# Designing a minibinder against a fungal glutathione S-transferase

This site mixes exposed backbone, greasy side chains and charged groups. A binder must displace water from the oily patches without stranding polar atoms that lose their water too. The target is a glutathione S-transferase from Diatrypaceae, and the binder has 83 residues.

Target sequence: MKDVLAAAKINGLELEIPPFEYGEMTGTPGRYTARTPEYRAKFPRGQAPGFEKLPASDGSGGFTLAESGAIAHYISASGPKAAQLLGATLEEQGKVQEWIFWLELGPGRILPDLIAWRWGTSSDYDARKEEFAAKLLDEHLGYLEDTLRDGRKWLVAAGGSNGSGPSLADLTVGSSLLFACRFYIDRKMRESLPQITAYLARLREVEGLEELFTVDMVEERKQPPPTQS

Starting binder: MARRFRLFLSLDQILRLMIFEIDFKFAQDLLGLSDEDLAKVKAVVRAIDAGVPGEHVAPVRIRPKGSTDPPIDLTIVVRNPRR

This is the structural model for those sequences.
């Protein structure tokens, strides 16, 4: 979700966030309103997030879109920084998508096994899942660390007229890794990954994104619980 | 002005942005949280981050941005399991 908000910010696009969850609530926040017939007419799966481009005053040109990744892409394509966010050339566009899918299918699939029990939303620590996820994350971050060692500022070279700003790949990868820094990627691990650490600092310093990408990075990750009694 | 974009977020998603992704100002603006109520939420986040066991609560009043409805009283509850 932070990649959607960041892409809108970079493009100077304002997102109206309507208060639809509170309207008729009687203590059941959020998801209940997403089940209304009005919402489901626009979003048949009845899930959030949902995106809408409102029709013009003549009633034409309305558009709806589900899935946060699709919404992030559409917002990135919708403004003056589209070439920066999505790539200026076919090759750059391919690289942006390569990094996003790498994140979603690699680190993104295994980070929940490392994070969920550490933030207190699961009592079900699983030592085998932890060990497997930790090993795979080390491999994925090693790949990213090696990639960044070539001196690149951002994952994909800035295309077009806008210079070397971050792409949507950086917003998606960076937001996920910053979230991992809150719970798992502790100080020792960050010290072992100087290129990633510097890269995340660069992302947090991008004009207009400082607040959005603020995170209290964990000093020492929560240790596995003792054997269940 | 020519194009108007809406992003539909659930209350749960806004609360997750505030509590787990530490987007306090964005969530405070959307929910119309007072500085006093935001401080209660930050105290819960600090307790969870410090590993303090047990149930942590923040009773807050929200005034969602753009709403003409009365304020809503909510209690945010986050539980940190035993170590």
């Amino acid at each position: 979700m932070k990649d959607v908000l960041a892409a809108a910010k970079i493009n100077g696009l304002e997102l109206e966030i309507p208060p639809f969850e509170y309207g008729e609530m009687t203590g059941t926040p959020g998801r209940y309103t997403a089940r209304t017939p009005e919402y489901r007419a626009k979003f048949p799966r009845g899930q959030a997030p949902g995106f809408e481009k409102l029709p013009a005053s003549d009633g034409s040109g309305g558009f709806t879109l589900a899935e946060s990744g699709a919404i992030a892409h559409y917002i990135s394509a919708s403004g003056p920084k589209a070439a920066q966010l999505l790539g200026a050339t076919l090759e750059e566009q391919g690289k942006v998508q390569e990094w996003i899918f790498w994140l979603e299918l690699g680190p993104g699939r295994i980070l929940p096994d490392l994070i969920a029990w550490r933030w207190g939303t699961s009592s079900d620590y699983d030592a085998r899942k932890e060990e497997f996820a930790a090993k795979l994350l080390d491999e994925h971050l090693g790949y990213l660390e090696d990639t960044l060692r070539d001196g690149r500022k951002w994952l994909v070279a800035a295309g077009g007229s806008n210079g070397s700003g971050p792409s949507l790949a950086d917003l998606t990868v960076g937001s996920s890794l910053l979230f991992a820094c809150r719970f798992y990627i502790d100080r020792k691990m960050r010290e072992s990954l100087p290129q990633i650490t510097a890269y995340l600092a660069r992302l947090r310093e991008v004009e207009g994104l400082e607040e959005l990408f603020t995170v209290d990075m964990v000093e020492e990750r929560k240790q596995p619980p003792p054997t269940q009694s | 002005m020519a194009r108007r974009f809406r992003l539909f977020l659930s209350l749960d998603q806004i609360l997750r942005l505030m509590i787990f992704e530490i987007d306090f100002k964005f969530a405070q603006d959307l929910l119309g949280l007072s500085d006093e109520d935001l401080a209660k939420v930050k105290a819960v986040v600090r307790a969870i981050d410090a590993g303090v066991p047990g149930e942590h609560v923040a009773p807050v009043r929200i005034r969602p941005k753009g709403s003409t409805d009365p304020p809503i009283d909510l209690t945010i509850v986050v539980r940190n399991p035993r170590r």

All structures and binding effects here come from computer prediction, not from experiments. Each design is built on, and compared with, the best so far, called the incumbent. Replaced residues belong to the binder, and the residues they touch belong to the target.

## The first strand and first helix

The first design is F8Y+F20N. Binder F8 lies among target P18, F20, Y39, F43 and G50, while binder F20 touches W119 and F179. Predicted affinity falls sharply, and the model cannot place the binder reliably. The added hydroxyl may suit the oily pocket poorly, but either replacement could be responsible.

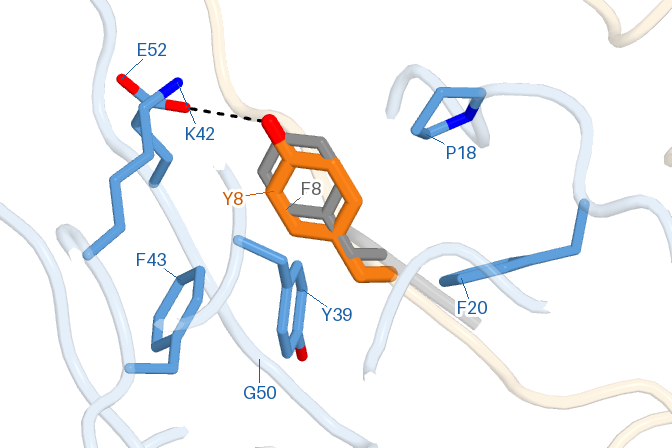
F8Y near target P18, Y39 and F43, with the old side chain gray, the new one orange and the target blue. Each close-up shows one of several predicted models, with close polar atoms joined by dashes; the description keeps to bonds found in a majority of the models.

F8E+D23E+S67L+D69W alters the same ring, plus loop residues that graze K2 and L212 (D23), meet P19 (S67) and brush Y22 (D69). It is predicted to be very damaging, with no dependable binding arrangement. Burying a charge among aromatic rings is a plausible cost.

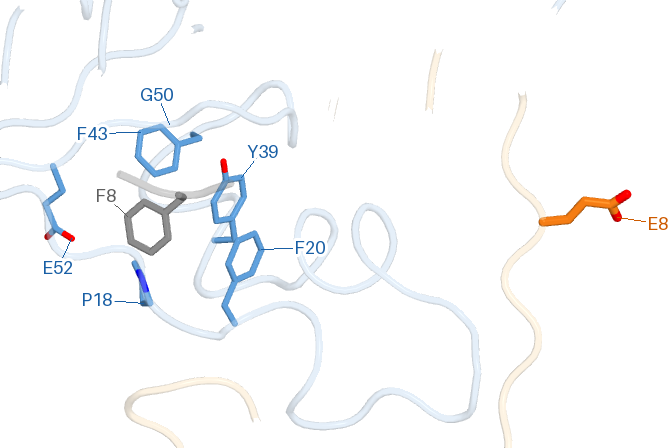
F8E, overlaid on the earlier design's pose, near target P18, Y39 and F43.

In R3F+I19M+F20W+G66K, the old R3 hydrogen-bonds to the S78 backbone, I19 and F20 bond to R182 through their backbones, and G66 skims P19. Predicted affinity falls steeply. The placement is uncertain, so crowding by tryptophan is only a guess.

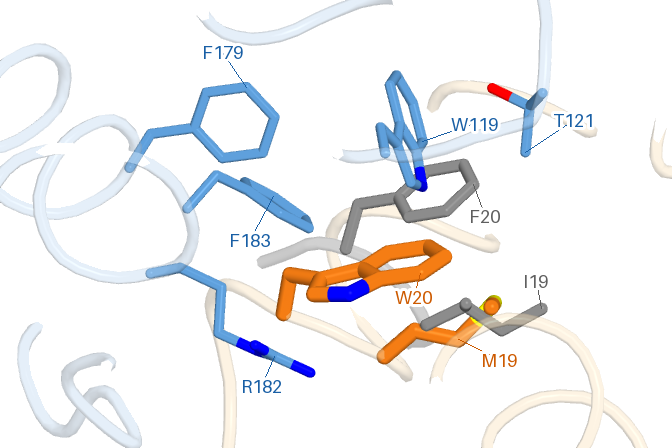
F20W and I19M beside target W119, F179 and R182.

L11E+E21H+L30Q+D69I changes residues touching P29 (L11), K2 and F179 (E21), I17 (L30) and, lightly, Y22 (D69). Predicted affinity falls. E11 reaches Y22, H21 keeps K2 and I69 meets P19, but Q30 and binder F26 lose I17. Uncovering that hydrophobic patch may outweigh the gains.

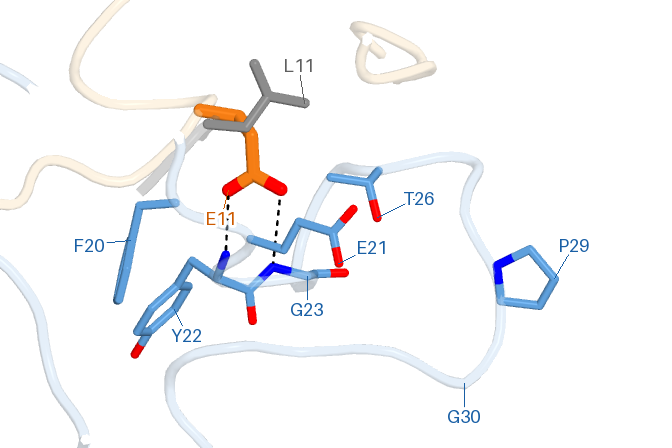
L11E near target E21, Y22 and P29.

Next comes R4Q+R16I+E21Q+I72Q. R4 forms a salt bridge with E16, R16 has no lasting partner, E21 meets K2, and I72 rests against Y22. The set is predicted to be damaging and yields no trustworthy complex. Removing charges that complement the target may contribute.

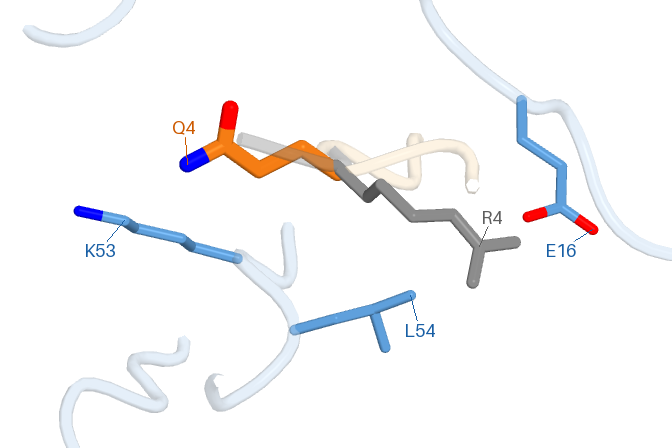
R4Q beside target E16, K53 and L54.

F20Q+D23N replaces the ring against W119 and F179 and the aspartate grazing K2 and L212. Predicted affinity rises greatly, making this the incumbent. Q20 keeps the ring's partners, while N23 hydrogen-bonds to K2 and the backbones of E211 and L212. Binder I22 also gains T214, V215 and D216. An amide can donate hydrogen bonds to backbone carbonyls, as aspartate cannot, which may explain the gain, although neither replacement is tested alone.

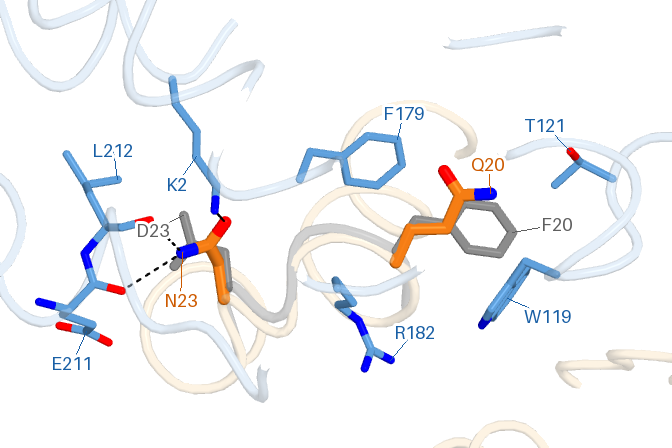
F20Q and D23N among target K2, W119, F179, E211 and L212.

## The strand pairing and its neighbors

F5R+R6H changes the strand that pairs with the backbones of target E16 and E52. F5 nestles among L13, L15, F51 and K53, and R6 forms salt bridges with E16 and E52. This is predicted to be highly damaging. The pairing survives and H6 hydrogen-bonds to E16, but R5 retains only L15 and F51 from the pocket. A charged chain probably substitutes poorly for the ring.

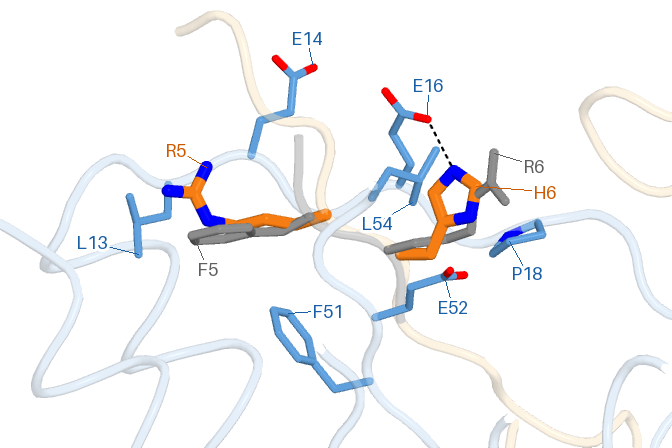
F5R and R6H near target L13, E16, F51 and E52.

R6H+I19L+Q20L+I22D changes that arginine again, along with I19 and Q20 against W119, and I22 against R182 and T214 through D216. The combination is predicted to be advantageous and becomes the incumbent. Both leucines touch W119, L20 reaches F183, and D22 gains a salt bridge to R182 and a hydrogen bond to the D216 backbone. Matching oily and charged surfaces plausibly helps. H6 again bonds to E16, and its presence here points toward F5R as the previous design's problem.

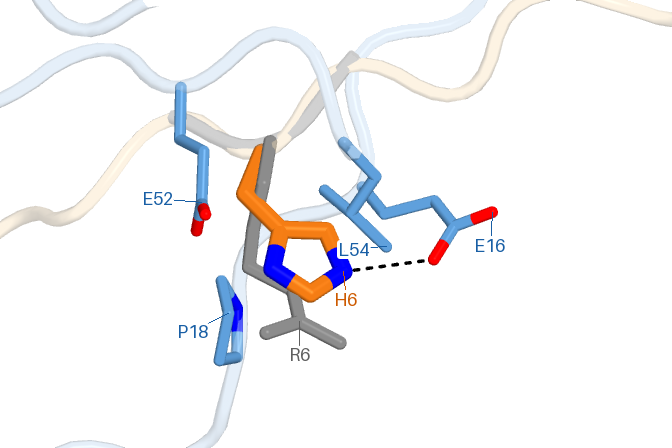
R6H beside target E16, P18, E52 and L54.

S10D+L11R follows. S10 brushes target F20 and A48, and L11 now lies against Y22 and M25. Predicted affinity falls a long way, with no reliable placement. This largely nonpolar surface may offer too little to repay stripping water from the new charges.

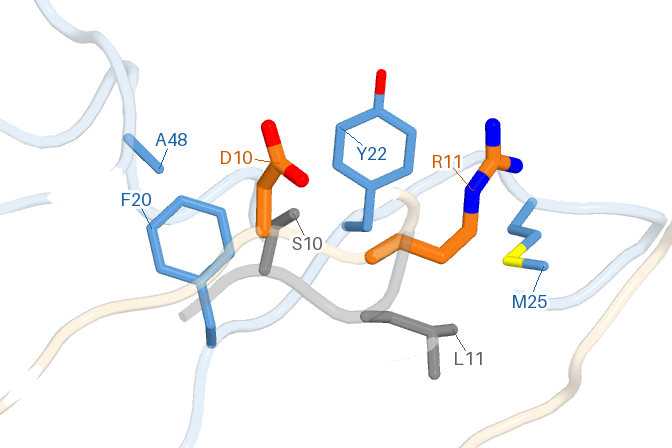
S10D and L11R near target F20, Y22, M25 and A48.

R4E+F5L+D22Y+V78S replaces the partners of E16 (R4), the F51 pocket (F5), R182 (D22) and W119 (V78). The predicted damage is large. Y22 of the binder still hydrogen-bonds to R182, but the salt bridges at positions 4 and 22 vanish, L5 misses I75, and S78 of the binder leaves W119. These losses probably accumulate.

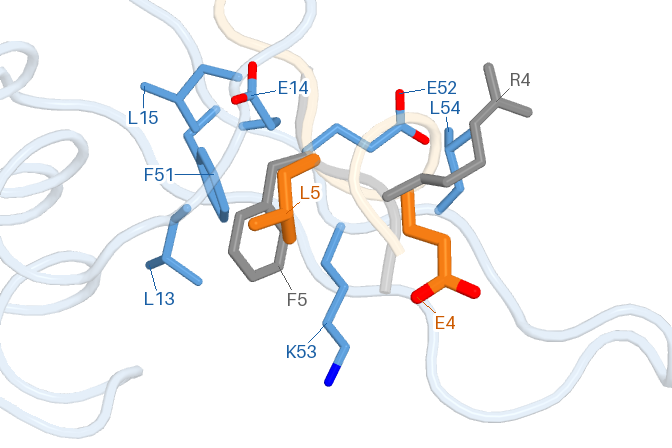
R4E and F5L near target L13, L15, F51 and L54.

In F8A+D22Q+S67L+N80S, the outgoing residues fill the Y39 and F43 pocket (F8), pair with R182 (D22), touch P19 (S67) and graze G120 and K222 (N80). Predicted affinity falls. A8 keeps only G50, and Q22 bonds to D216 but lacks the salt bridge. L67 reaches Y22, apparently too little to compensate.

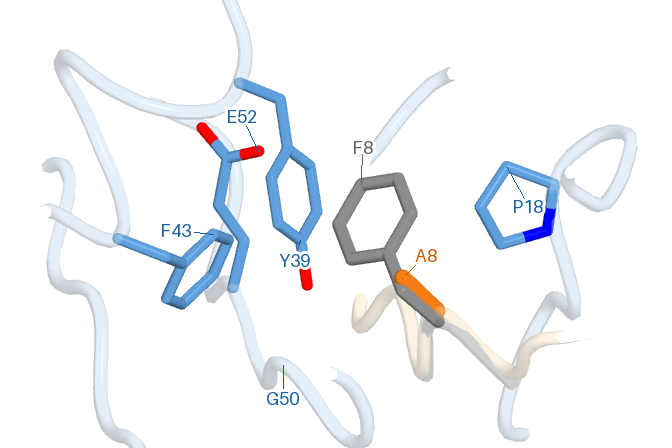
F8A among target P18, Y39, F43 and G50.

F5E+L9Y+L11W+F26I changes the F51 pocket's occupant and residues against M1 and I17 (L9), Y22 and M25 (L11), and L5 and I17 (F26). It is predicted to be severely damaging, and the binder's position is unresolved. A buried glutamate is one suspect among several.

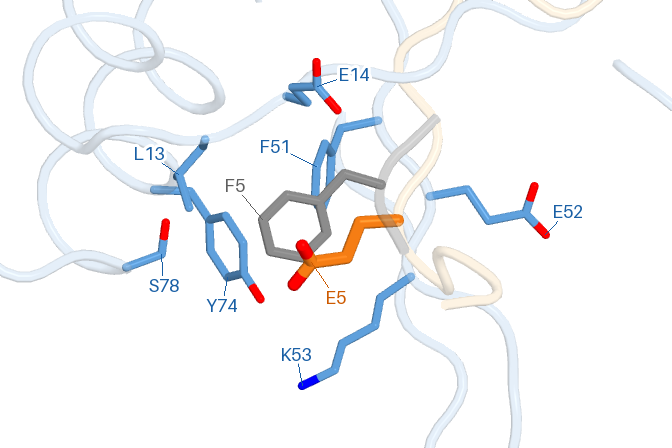
F5E near target L13, F51 and K53.

H6R+E21A replaces the histidine bonded to E16 and the glutamate that now forms a salt bridge with K2. Predicted affinity falls substantially. R6 recovers its salt bridges, though near the like charge of K42, while A21 holds no lasting contact and binder N23 loses E211. Since an earlier incumbent carried R6, losing the glutamate seems the likelier cause.

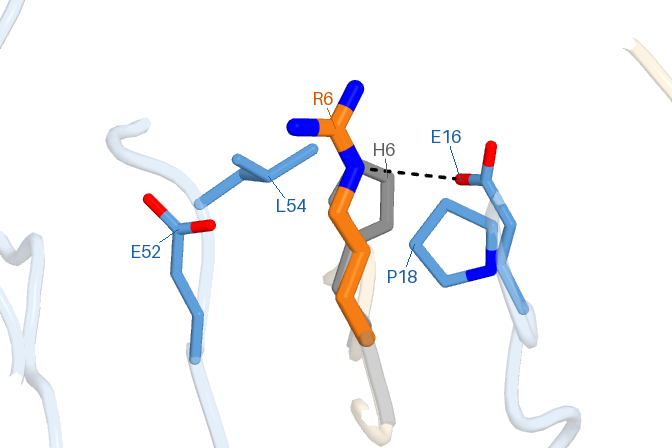
H6R beside target E16, P18 and E52.

## The aromatic pocket and the W119 patch

F8N+D49G removes the pocket's ring and an aspartate that pairs with R182 but sits near D216. Here predicted affinity falls. N8 hydrogen-bonds to G50 and E52 yet loses P18 and F43, and G49 forms no salt bridge. The new polar bonds seem not to repay those losses.

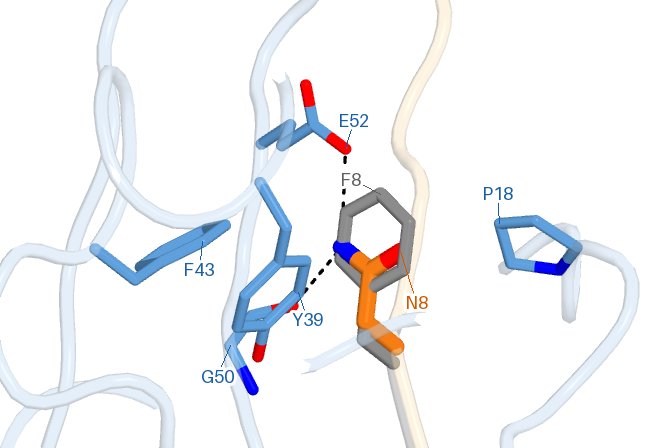
N8 of the F8N replacement among target Y39, F43, G50 and E52.

L20M+V78A changes residues that both touch W119, with L20 also meeting F183. The pair is predicted to be tolerated, with no clear gain, so the incumbent stays. M20 adds F179, while A78 only brushes W119. The effects may be small or may cancel.

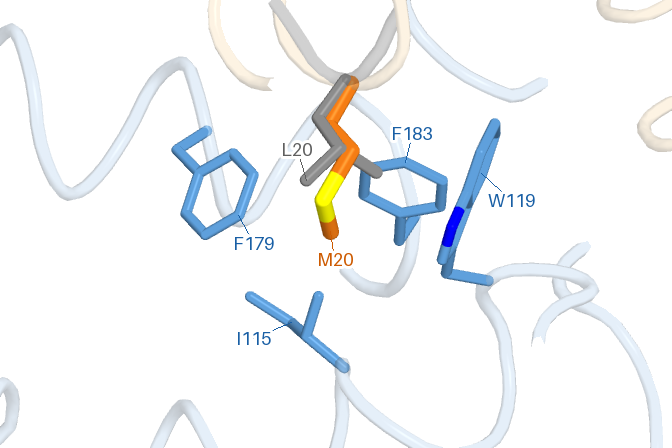
L20M beside target W119, F179 and F183.

F8S+L20F+D22Q+N23D alters the pocket's ring, the leucine against W119 and F183, the partner of R182, and the amide bonded to K2, E211 and L212. Predicted affinity falls heavily. Binder F20 adds F179, but S8 loses P18 and F43, Q22 lacks the salt bridge, and D23 gives up the amide's hydrogen bonds. Several anchors appear to weaken together.

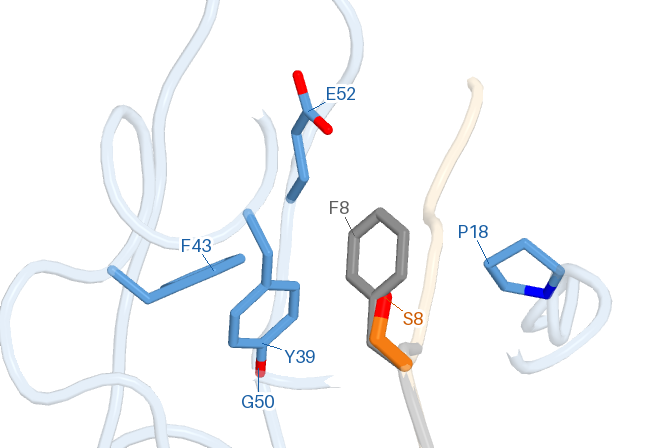
F8S among target P18, Y39, F43 and G50.

L7F+F8L+I48M+R79S changes residues against V4 and L15 (L7), the Y39 and F43 pocket (F8), W119 (I48), and the backbones of G120 and T121 (R79). Predicted affinity is essentially unchanged, and the incumbent stays. F7 adds L5, P49 and I71, L8 keeps P18 and F43, M48 keeps W119, and S79 loses the backbone bonds. Leucine may preserve enough oily bulk, though F7 could be masking a cost.

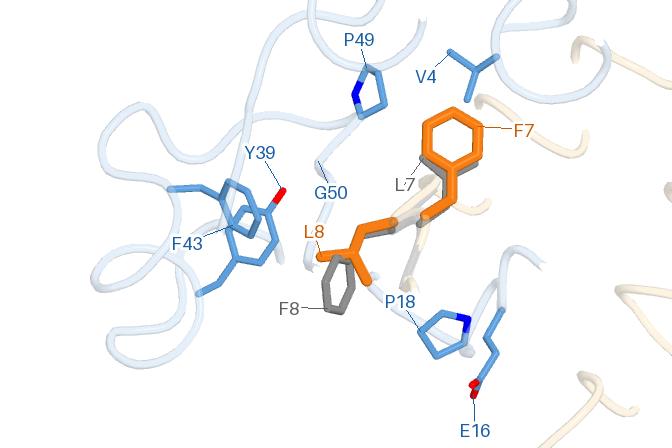
L7F and F8L near target V4, P18, F43 and P49.

## The whole interface

The best design comes from F20Q+D23N followed by R6H+I19L+Q20L+I22D. Its modelled interface is confident, and its predicted affinity is far above the starting binder's.

Final binder: MARRFHLFLSLDQILRLMLLEDNFKFAQDLLGLSDEDLAKVKAVVRAIDAGVPGEHVAPVRIRPKGSTDPPIDLTIVVRNPRR

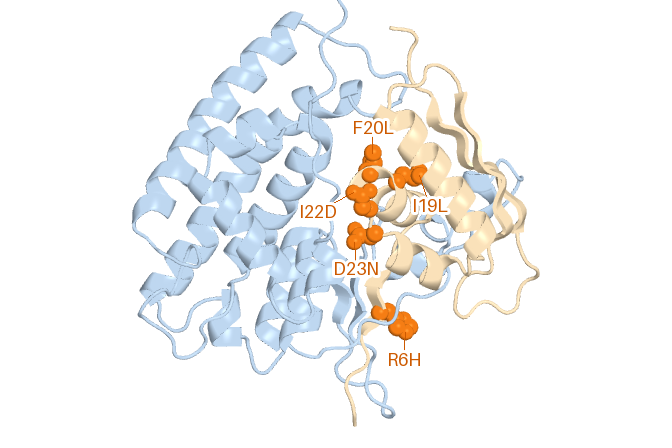
The final complex, with the target pale blue, the binder pale orange and side chains that differ from the start as orange spheres.

Because replacements come in groups, the preferences at single positions are inferences. The predictions favor a binder strand paired with target E16, G50 and E52, carrying phenylalanine at position 5 and a large hydrophobe, phenylalanine or possibly leucine, at 8. Histidine suits position 6, and leucine at 19 and leucine or methionine at 20 suit the W119 patch.

Beside that patch, the predictions favor binder E21 for target K2, binder D22 and D49 for target R182, and binder N23 for the backbone of target E211 and L212. They argue against small or polar residues at 8, charges at 5 and 11, and removing the charges at 4, 21 and 22.